Mutations in a minibinder against a PilZ domain protein

The target is a PilZ domain-containing protein from Eubacteriales, or possibly one domain of it: MLERQIKPEGGVVYCDLGKLCPEAGQIIDCSMTLAGVLPERRVALAAELMDGDTCLGARLFTIPPHHEGAAADLRLTGLRFYLPQGADHPLTLRADAHYVDRNERCLLPEP

The starting design is a minibinder of 72 residues: HYRGKYFLERIDEDGEIETRRITKERGEAKIAAFEADPNGYFVRIELKTPEGTYYYYIFQTPDYYKTIYYFV

Computed backbone of the complex, before any changes:
Amino acid sequence: MLERQIKPEGGVVYCDLGKLCPEAGQIIDCSMTLAGVLPERRVALAAELMDGDTCLGARLFTIPPHHEGAAADLRLTGLRFYLPQGADHPLTLRADAHYVDRNERCLLPEP
Amino acid sequence: HYRGKYFLERIDEDGEIETRRITKERGEAKIAAFEADPNGYFVRIELKTPEGTYYYYIFQTPDYYKTIYYFV
Repeated sequence: MLERQIKPEGGVVYCDLGKLCPEAGQIIDCSMTLAGVLPERRVALAAELMDGDTCLGARLFTIPPHHEGAAADLRLTGLRFYLPQGADHPLTLRADAHYVDRNERCLLPEP
Repeated sequence: HYRGKYFLERIDEDGEIETRRITKERGEAKIAAFEADPNGYFVRIELKTPEGTYYYYIFQTPDYYKTIYYFV
């Protein structure tokens, strides 16, 4: 499991995953820490798995507010990317996080 | 603090976020279903506090986006 750190409103972070030139059909399971999250604030997070300039996959989601009265660190695990094709380069995780409001539009289909 | 309670958050068609309480049994069943999904549309999040740990299970299918969270 690979750990990386970002902060809400801290700008885009690029993290080399270091060791991976994965084979086709593999699942890349990443971890990261979202640090210093203010209470009562919702966070939108985007993460992209990169092979050089090529985006192999993206995960976009929001995280409900926490209610702990102080800034807190969130550990994200199980951030998985399925790679039907292998990769020719060590992979990079690109991530960004922002505080958002309930009124922020999120266009997800609902079953 | 909502120790022992499970919550389901979903986003409606207008982009509004709604949260409701669900039973522990229903929450655990939904989490297990998403953990079994081989396609990687599942993220676990821990927030540790001195009083306990919040767990967030964010899952997405082609058709919907939901988060289940609880405190122990």

The site is built mainly from the target's strand residues R59 to I63 and the stretch from A72 to R80. These offer hydrophobic side chains, including F61, I63, L74 and L76, while target loops add R42, P64, H66 and E68. The binder lays its third strand alongside the target's backbone at R75 and T77, and its other strands reach the surrounding surface.

All structures and outcomes here are computed rather than measured, so real binding may differ. Each variant carries a mutation in the binder and is compared with the current lead, the best design so far, which at first is the starting design.

How does V43->E change binding to the target? It leaves predicted binding about as it is. The binder's valine rests against target F61 and L79, whereas the glutamate lies along target R59 and forms a salt bridge with it, with the binder in a different pose. The charge pair may make up for the lost hydrophobic contact, but the trade brings no clear gain and is not kept.

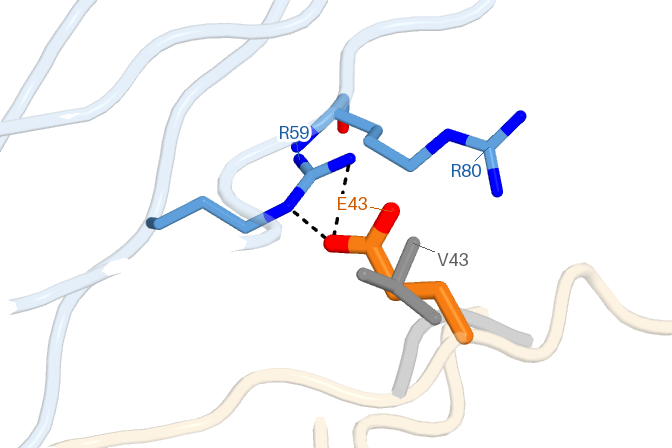
V43->E near target R59 and R80, with the old binder laid onto the new pose, the old side chain in gray, the new one in orange and target residues in blue. In every panel, a dashed line is a polar contact in that particular model; only those that persist from model to model count as bonds in the text.

Does the binder bind better with E46->R? No, the prediction is about the same. Position 46, in the third strand, makes a backbone hydrogen bond to the backbone of target R75 with either residue. Such a bond does not use the side chain, which may be why even a reversal of charge is tolerated.

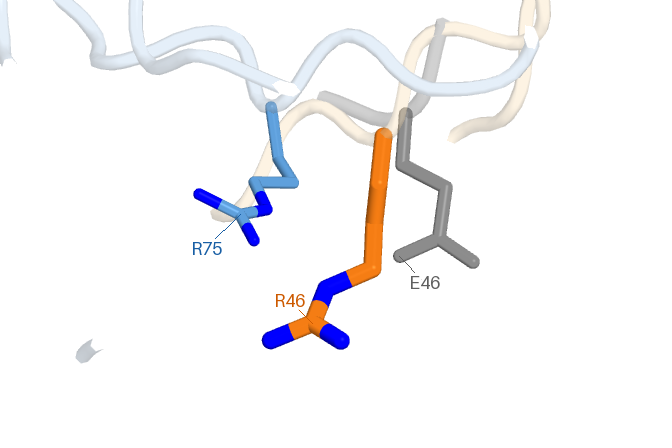
E46->R, shown with target R75.

Does E46->S damage the interface? No, binding is expected to hold. Serine is short and uncharged, yet it preserves the glutamate's backbone pairing with target R75. This suggests that neither length nor negative charge contributes much here.

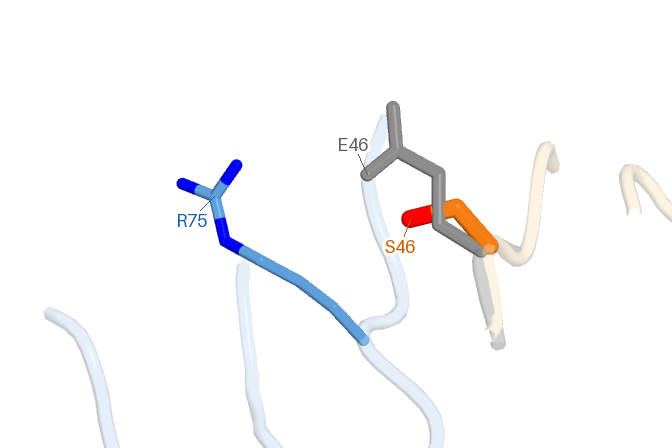
E46->S beside target R75.

Should we expect E46->D to boost binding? No, expect little change. The backbone bond to target R75 gives way to a glancing contact, in keeping with aspartate's poor fit to strands. The pose shifts: binder I17 leaves target R102, binder L47 leaves target A72, and binder Y54 loses its hydrogen bond to target E68. The contacts do not explain why these losses cost so little. The current lead retains E46.

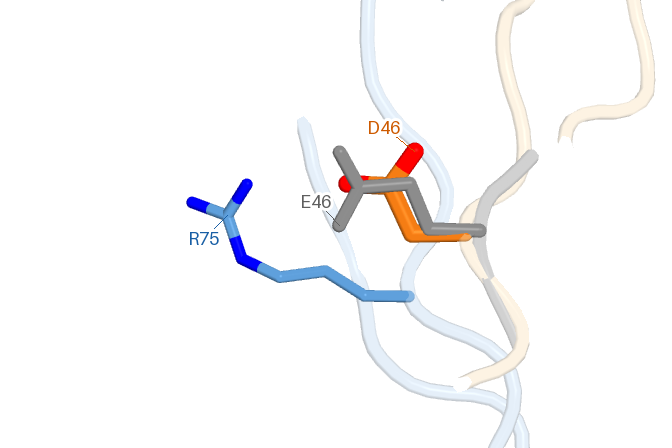
A close view of E46->D and target R75.

Is R10->H a neutral change for binding? Yes, it is predicted to be neutral. Position 10 lies in the binder's first strand, where neither arginine nor histidine stays in touch with the target, so the mutation has no evident interaction to disturb.

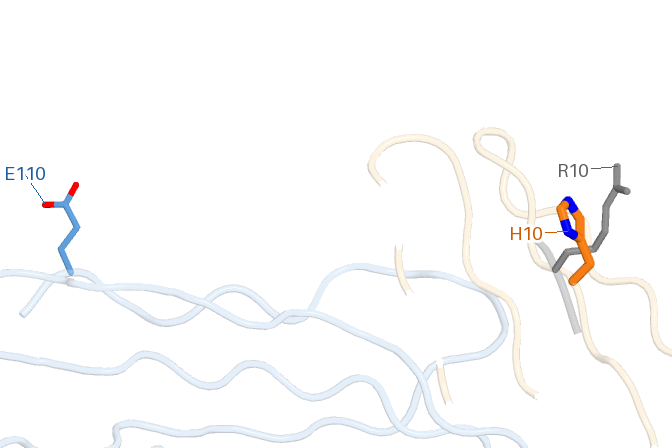
R10->H, with target E110 drawn.

What does R10->A do to binding? Computed binding stays much the same. Alanine removes the charge and most of the side chain, and like arginine it makes no lasting contact with the target. Together with the histidine variant, this implies that position 10 has little part in the interface, and R10 stays.

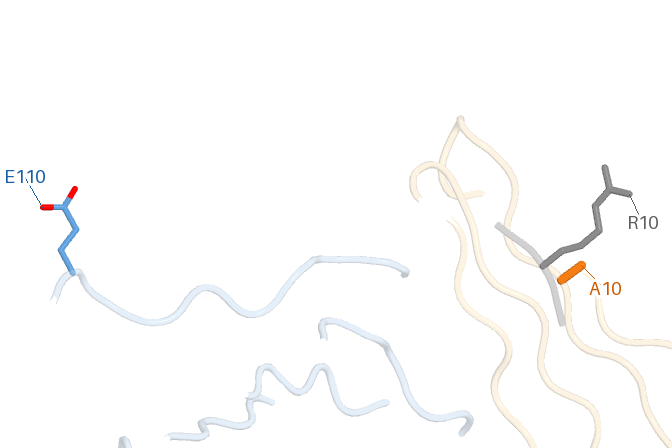
R10->A, shown with target E110.

Is binding better with E51->Y? No, it is modelled as about equal. The binder's E51 sits in a loop close to target E68, another negative charge. Tyrosine removes that pairing but finds no steady partner, while binder Y56 picks up contact with target I63. Neither change is enough to displace the current lead.

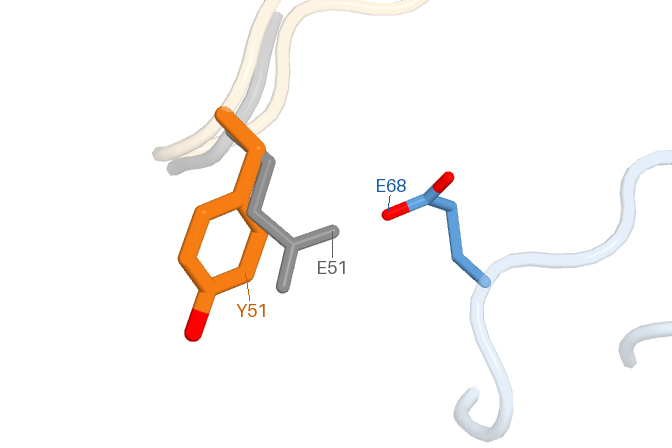
E51->Y and target E68.

Can you tell whether E51->K harms the interface? No harm is predicted, and binding likely holds. A lysine could in principle turn repulsion from target E68 into attraction, but this one never settles against the target. Since removing and reversing the charge both make little difference, the original repulsion is probably weak, perhaps screened by water. E51 remains.

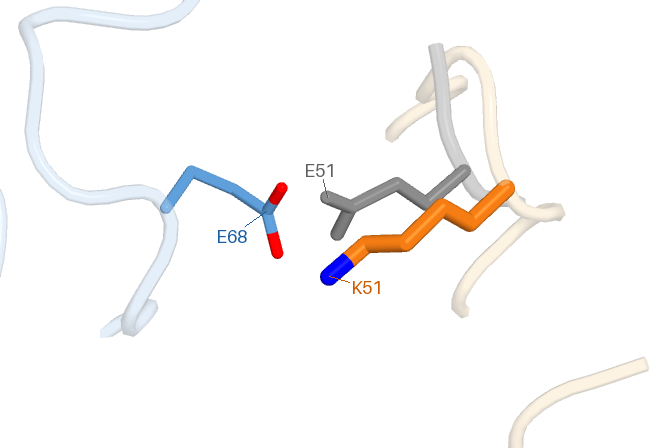
A close view of E51->K with target E68.

Should we expect a boost from I45->R? No, expect a steep decline. In the middle of the binder's third strand, I45 nestles among target I63, L74 and L76. With arginine there, the binder can no longer be placed reliably on the target, so there are no new contacts to interpret. The likely cause is that a long, charged side chain must shed water to enter a hydrophobic patch that offers little in return. I45 is retained.

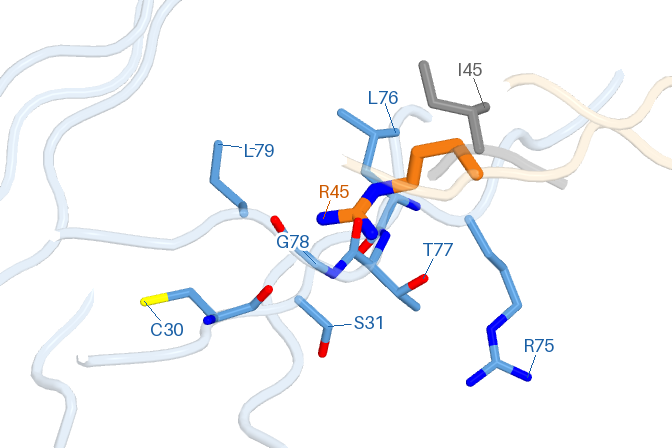
I45->R, with the variant laid onto the earlier design's pose, near target C30, S31 and R75 to L79.

Is D63->M neutral as far as binding goes? Yes, it is neutral in the prediction. This binder loop position has no consistent contact with the target as either aspartate or methionine, so the added hydrophobic surface apparently goes unused. Binder Y69 loses contact with target P64 at no evident cost, and the current lead stands.

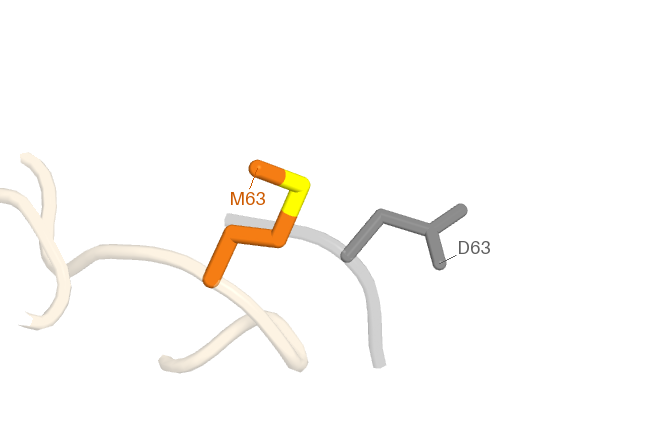
D63->M, with the old binder laid onto the new pose and no target residue close enough to be drawn.

How does R44->V affect binding? It leaves modelled binding roughly unchanged. Valine, a residue well suited to strands, keeps the hydrogen bond that joins the binder's third strand to the backbone of target T77. The pose shifts and binder Y65 comes away from target F61. The mutation is tolerated in this setting but is not carried forward.

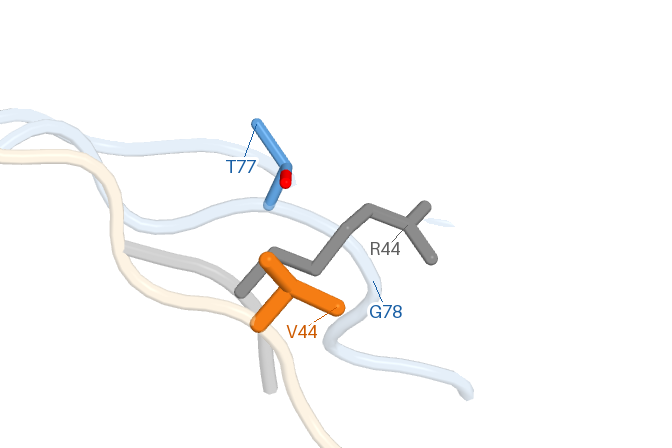
R44->V beside target T77 and G78.

Does the binder bind the target better with Y65->Q? Yes, predicted binding improves. In the binder's fifth strand, tyrosine leans on target F61 and hydrogen-bonds to the backbone of target L60. Glutamine keeps the F61 contact and bonds instead to target T62, at both its backbone and its side chain. Its flexible amide can donate and accept hydrogen bonds at once, which plausibly suits this polar spot better than a hydroxyl on a rigid ring. This variant becomes the current lead.

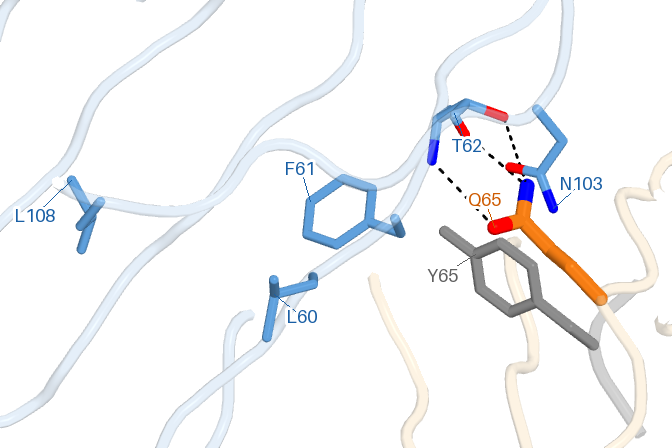
Y65->Q among target L60, F61, T62, N103 and L108.

With Q65 in place, does R44->Y damage the interface? Yes, binding is predicted to suffer badly. In the current lead, binder R44 pairs with the backbone of target T77 and lies near the like charge of target R80. Tyrosine keeps the pairing and removes the charge, yet the pose shifts. Binder E9 leaves target P64, binder Y54 loses its hydrogen bond to target E68, and binder I58 moves from target F61 to I63. In return, binder I17 meets target R42, and binder K48 pairs with the backbone of target D73. The rearranged interface may fit less well, though no single contact accounts for so large a drop.

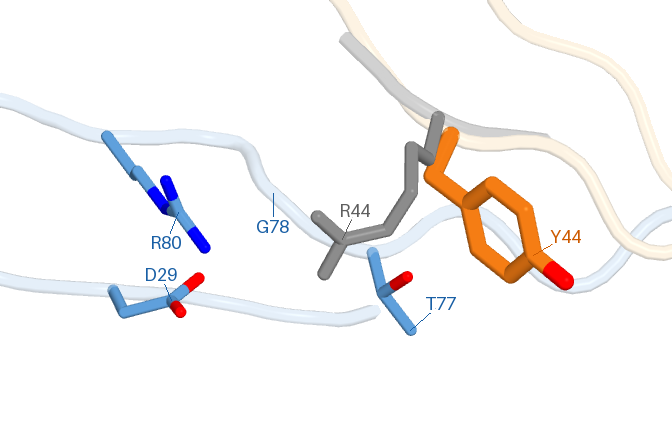
R44->Y with target D29, T77, G78 and R80.

Is R44->A likely to boost binding? No, expect a large decline. Alanine also removes the positive charge near target R80, and in principle its backbone could still pair with target T77, but no dependable bound arrangement emerges. Since a small residue fares badly too, bulk alone cannot explain the losses at this position. The current lead keeps R44.

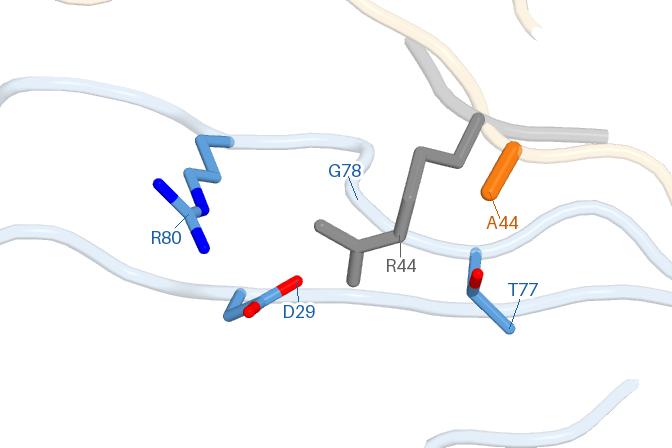
R44->A, with target D29, T77, G78 and R80 drawn.

Is E9->W a neutral change? Yes, computed binding is about level. In the binder's first strand, E9 forms a salt bridge with target R42 and touches target P64. Tryptophan spreads across target R42, T62, P64 and P65, while binder I58 gains contact with target I63 and binder Q65 settles against target T62. The broader contact may simply repay the lost salt bridge, and E9 stays.

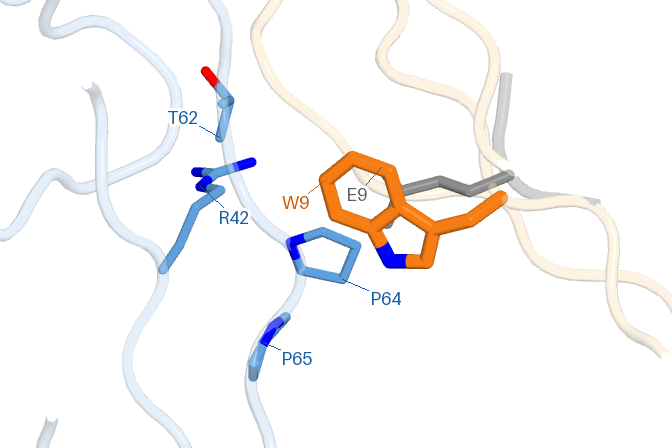
E9->W against target R42, T62, P64 and P65.

How does I45->F change binding? Predicted binding is essentially unchanged. Phenylalanine keeps the isoleucine's contacts with target I63, L74 and L76 and also reaches target P64, while binder Y54 no longer rests against target E68. Set beside the arginine variant, this suggests that the patch needs hydrophobic character but allows some freedom in size and shape. The current lead keeps I45.

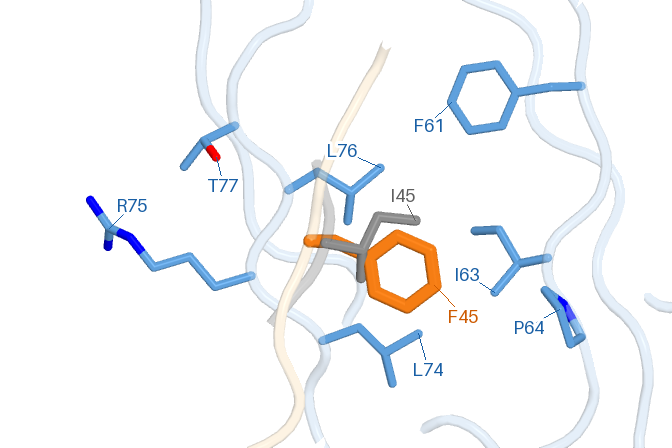
I45->F among target F61, I63, P64 and L74 to T77.

Does the binder do better with R44->D? No, its predicted binding is far worse. Aspartate loses the backbone bond to target T77 and holds no stable contact of its own. As the pose shifts, binder I45 parts from target I63, binder L47 parts from target A72, and target E68 loses its hydrogen bond from binder Y54 and ends up near the like charge of binder E51. R44 is again retained.

A weak preference for strands could contribute to the aspartate and alanine results, but it does not cover tyrosine, which favors strands and also fares badly. Valine, the tolerated replacement, is tested only with binder Y65 present, so the comparison is imperfect. Why arginine suits the current lead remains unclear.

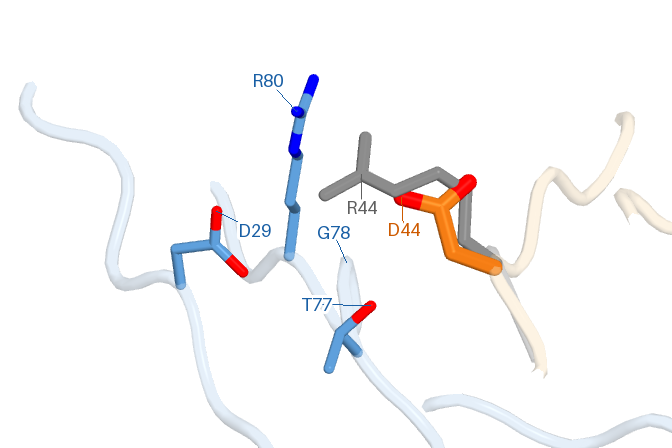
R44->D near target D29, T77, G78 and R80.

Does F42->L harm the interface? No, it is expected to benefit binding. At this position in the binder's third strand, phenylalanine and leucine both merely graze target G78. The gains appear elsewhere: binder Y2 meets target H67, and binder I17 meets target R42 and N103. The smaller side chain may let the binder settle more comfortably, although its own contacts do not explain the improvement. L42 joins Q65 in the current lead.

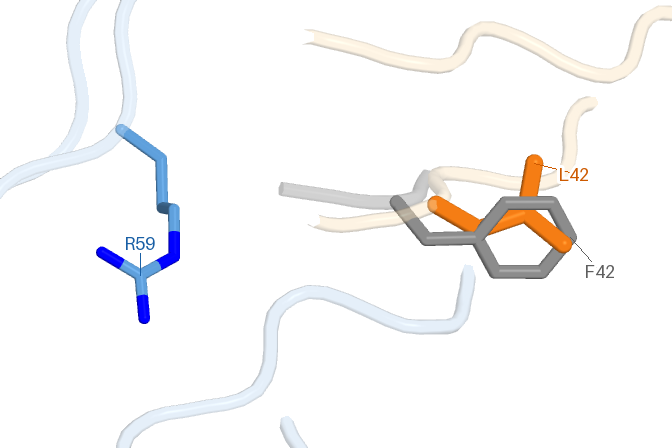
F42->L, shown with target R59.

Should we expect Y41->F to boost binding? Yes, a boost is predicted. In the binder's third strand, tyrosine lies against target R59. Phenylalanine keeps that contact and adds target F61, although binder Y2 lets go of target H67. Without its hydroxyl, the ring can probably sit more easily between the arginine and the nonpolar ring of F61. The mutation is carried forward.

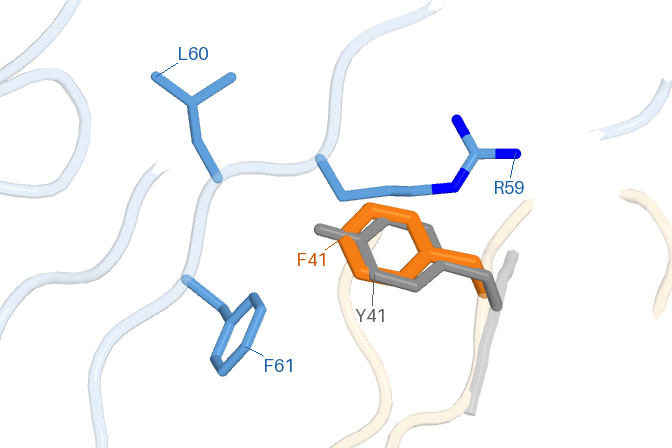
Y41->F beside target R59, L60 and F61.

The best design overall carries Y41->F + F42->L + Y65->Q. Its predicted binding is far better than that of the starting design, and its interface is modelled with confidence.

Its sequence is: HYRGKYFLERIDEDGEIETRRITKERGEAKIAAFEADPNGFLVRIELKTPEGTYYYYIFQTPDYQKTIYYFV

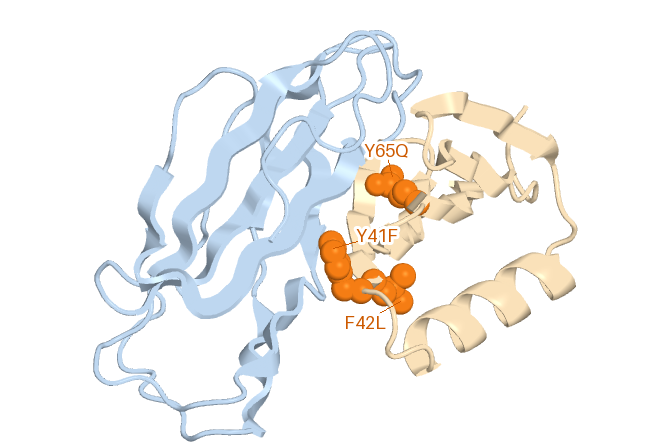
The whole final complex, with the target in pale blue, the binder in pale orange and the side chains that differ from the start as orange spheres.

Against this target, the predictions favor a binder strand that pairs with the target's backbone and covers the hydrophobic surface beside it. Binder R44 and E46 supply the pairing, to target T77 and R75 respectively. Binder I45 covers target I63, L74 and L76, flanked by binder V43 on target F61 and binder L47 on target H66, A72 and L74. Position 45 appears to need a hydrophobic side chain, with isoleucine and phenylalanine serving about equally.

Around that core, the predictions prefer phenylalanine to tyrosine at binder position 41, against target R59 and F61, and leucine to phenylalanine at binder position 42, perhaps for an indirect reason. At binder position 65 they favor glutamine, which hydrogen-bonds to target T62. Further support in the final model comes from binder E9 in a salt bridge with target R42, binder Y54 bonded to target E68, binder Y56 and T67 on target P64, and binder I58 on target F61 and I63. Of these supporting positions, only 9 is tested by mutation.

The predictions argue against putting a charged residue such as arginine at binder position 45, and against replacing binder R44 with tyrosine, alanine or aspartate, even though it can lie near a like charge. They offer little reward for the mutations tried at binder positions 9, 10, 43, 46, 51 and 63, where added contact or altered charge leaves expected binding much as it is.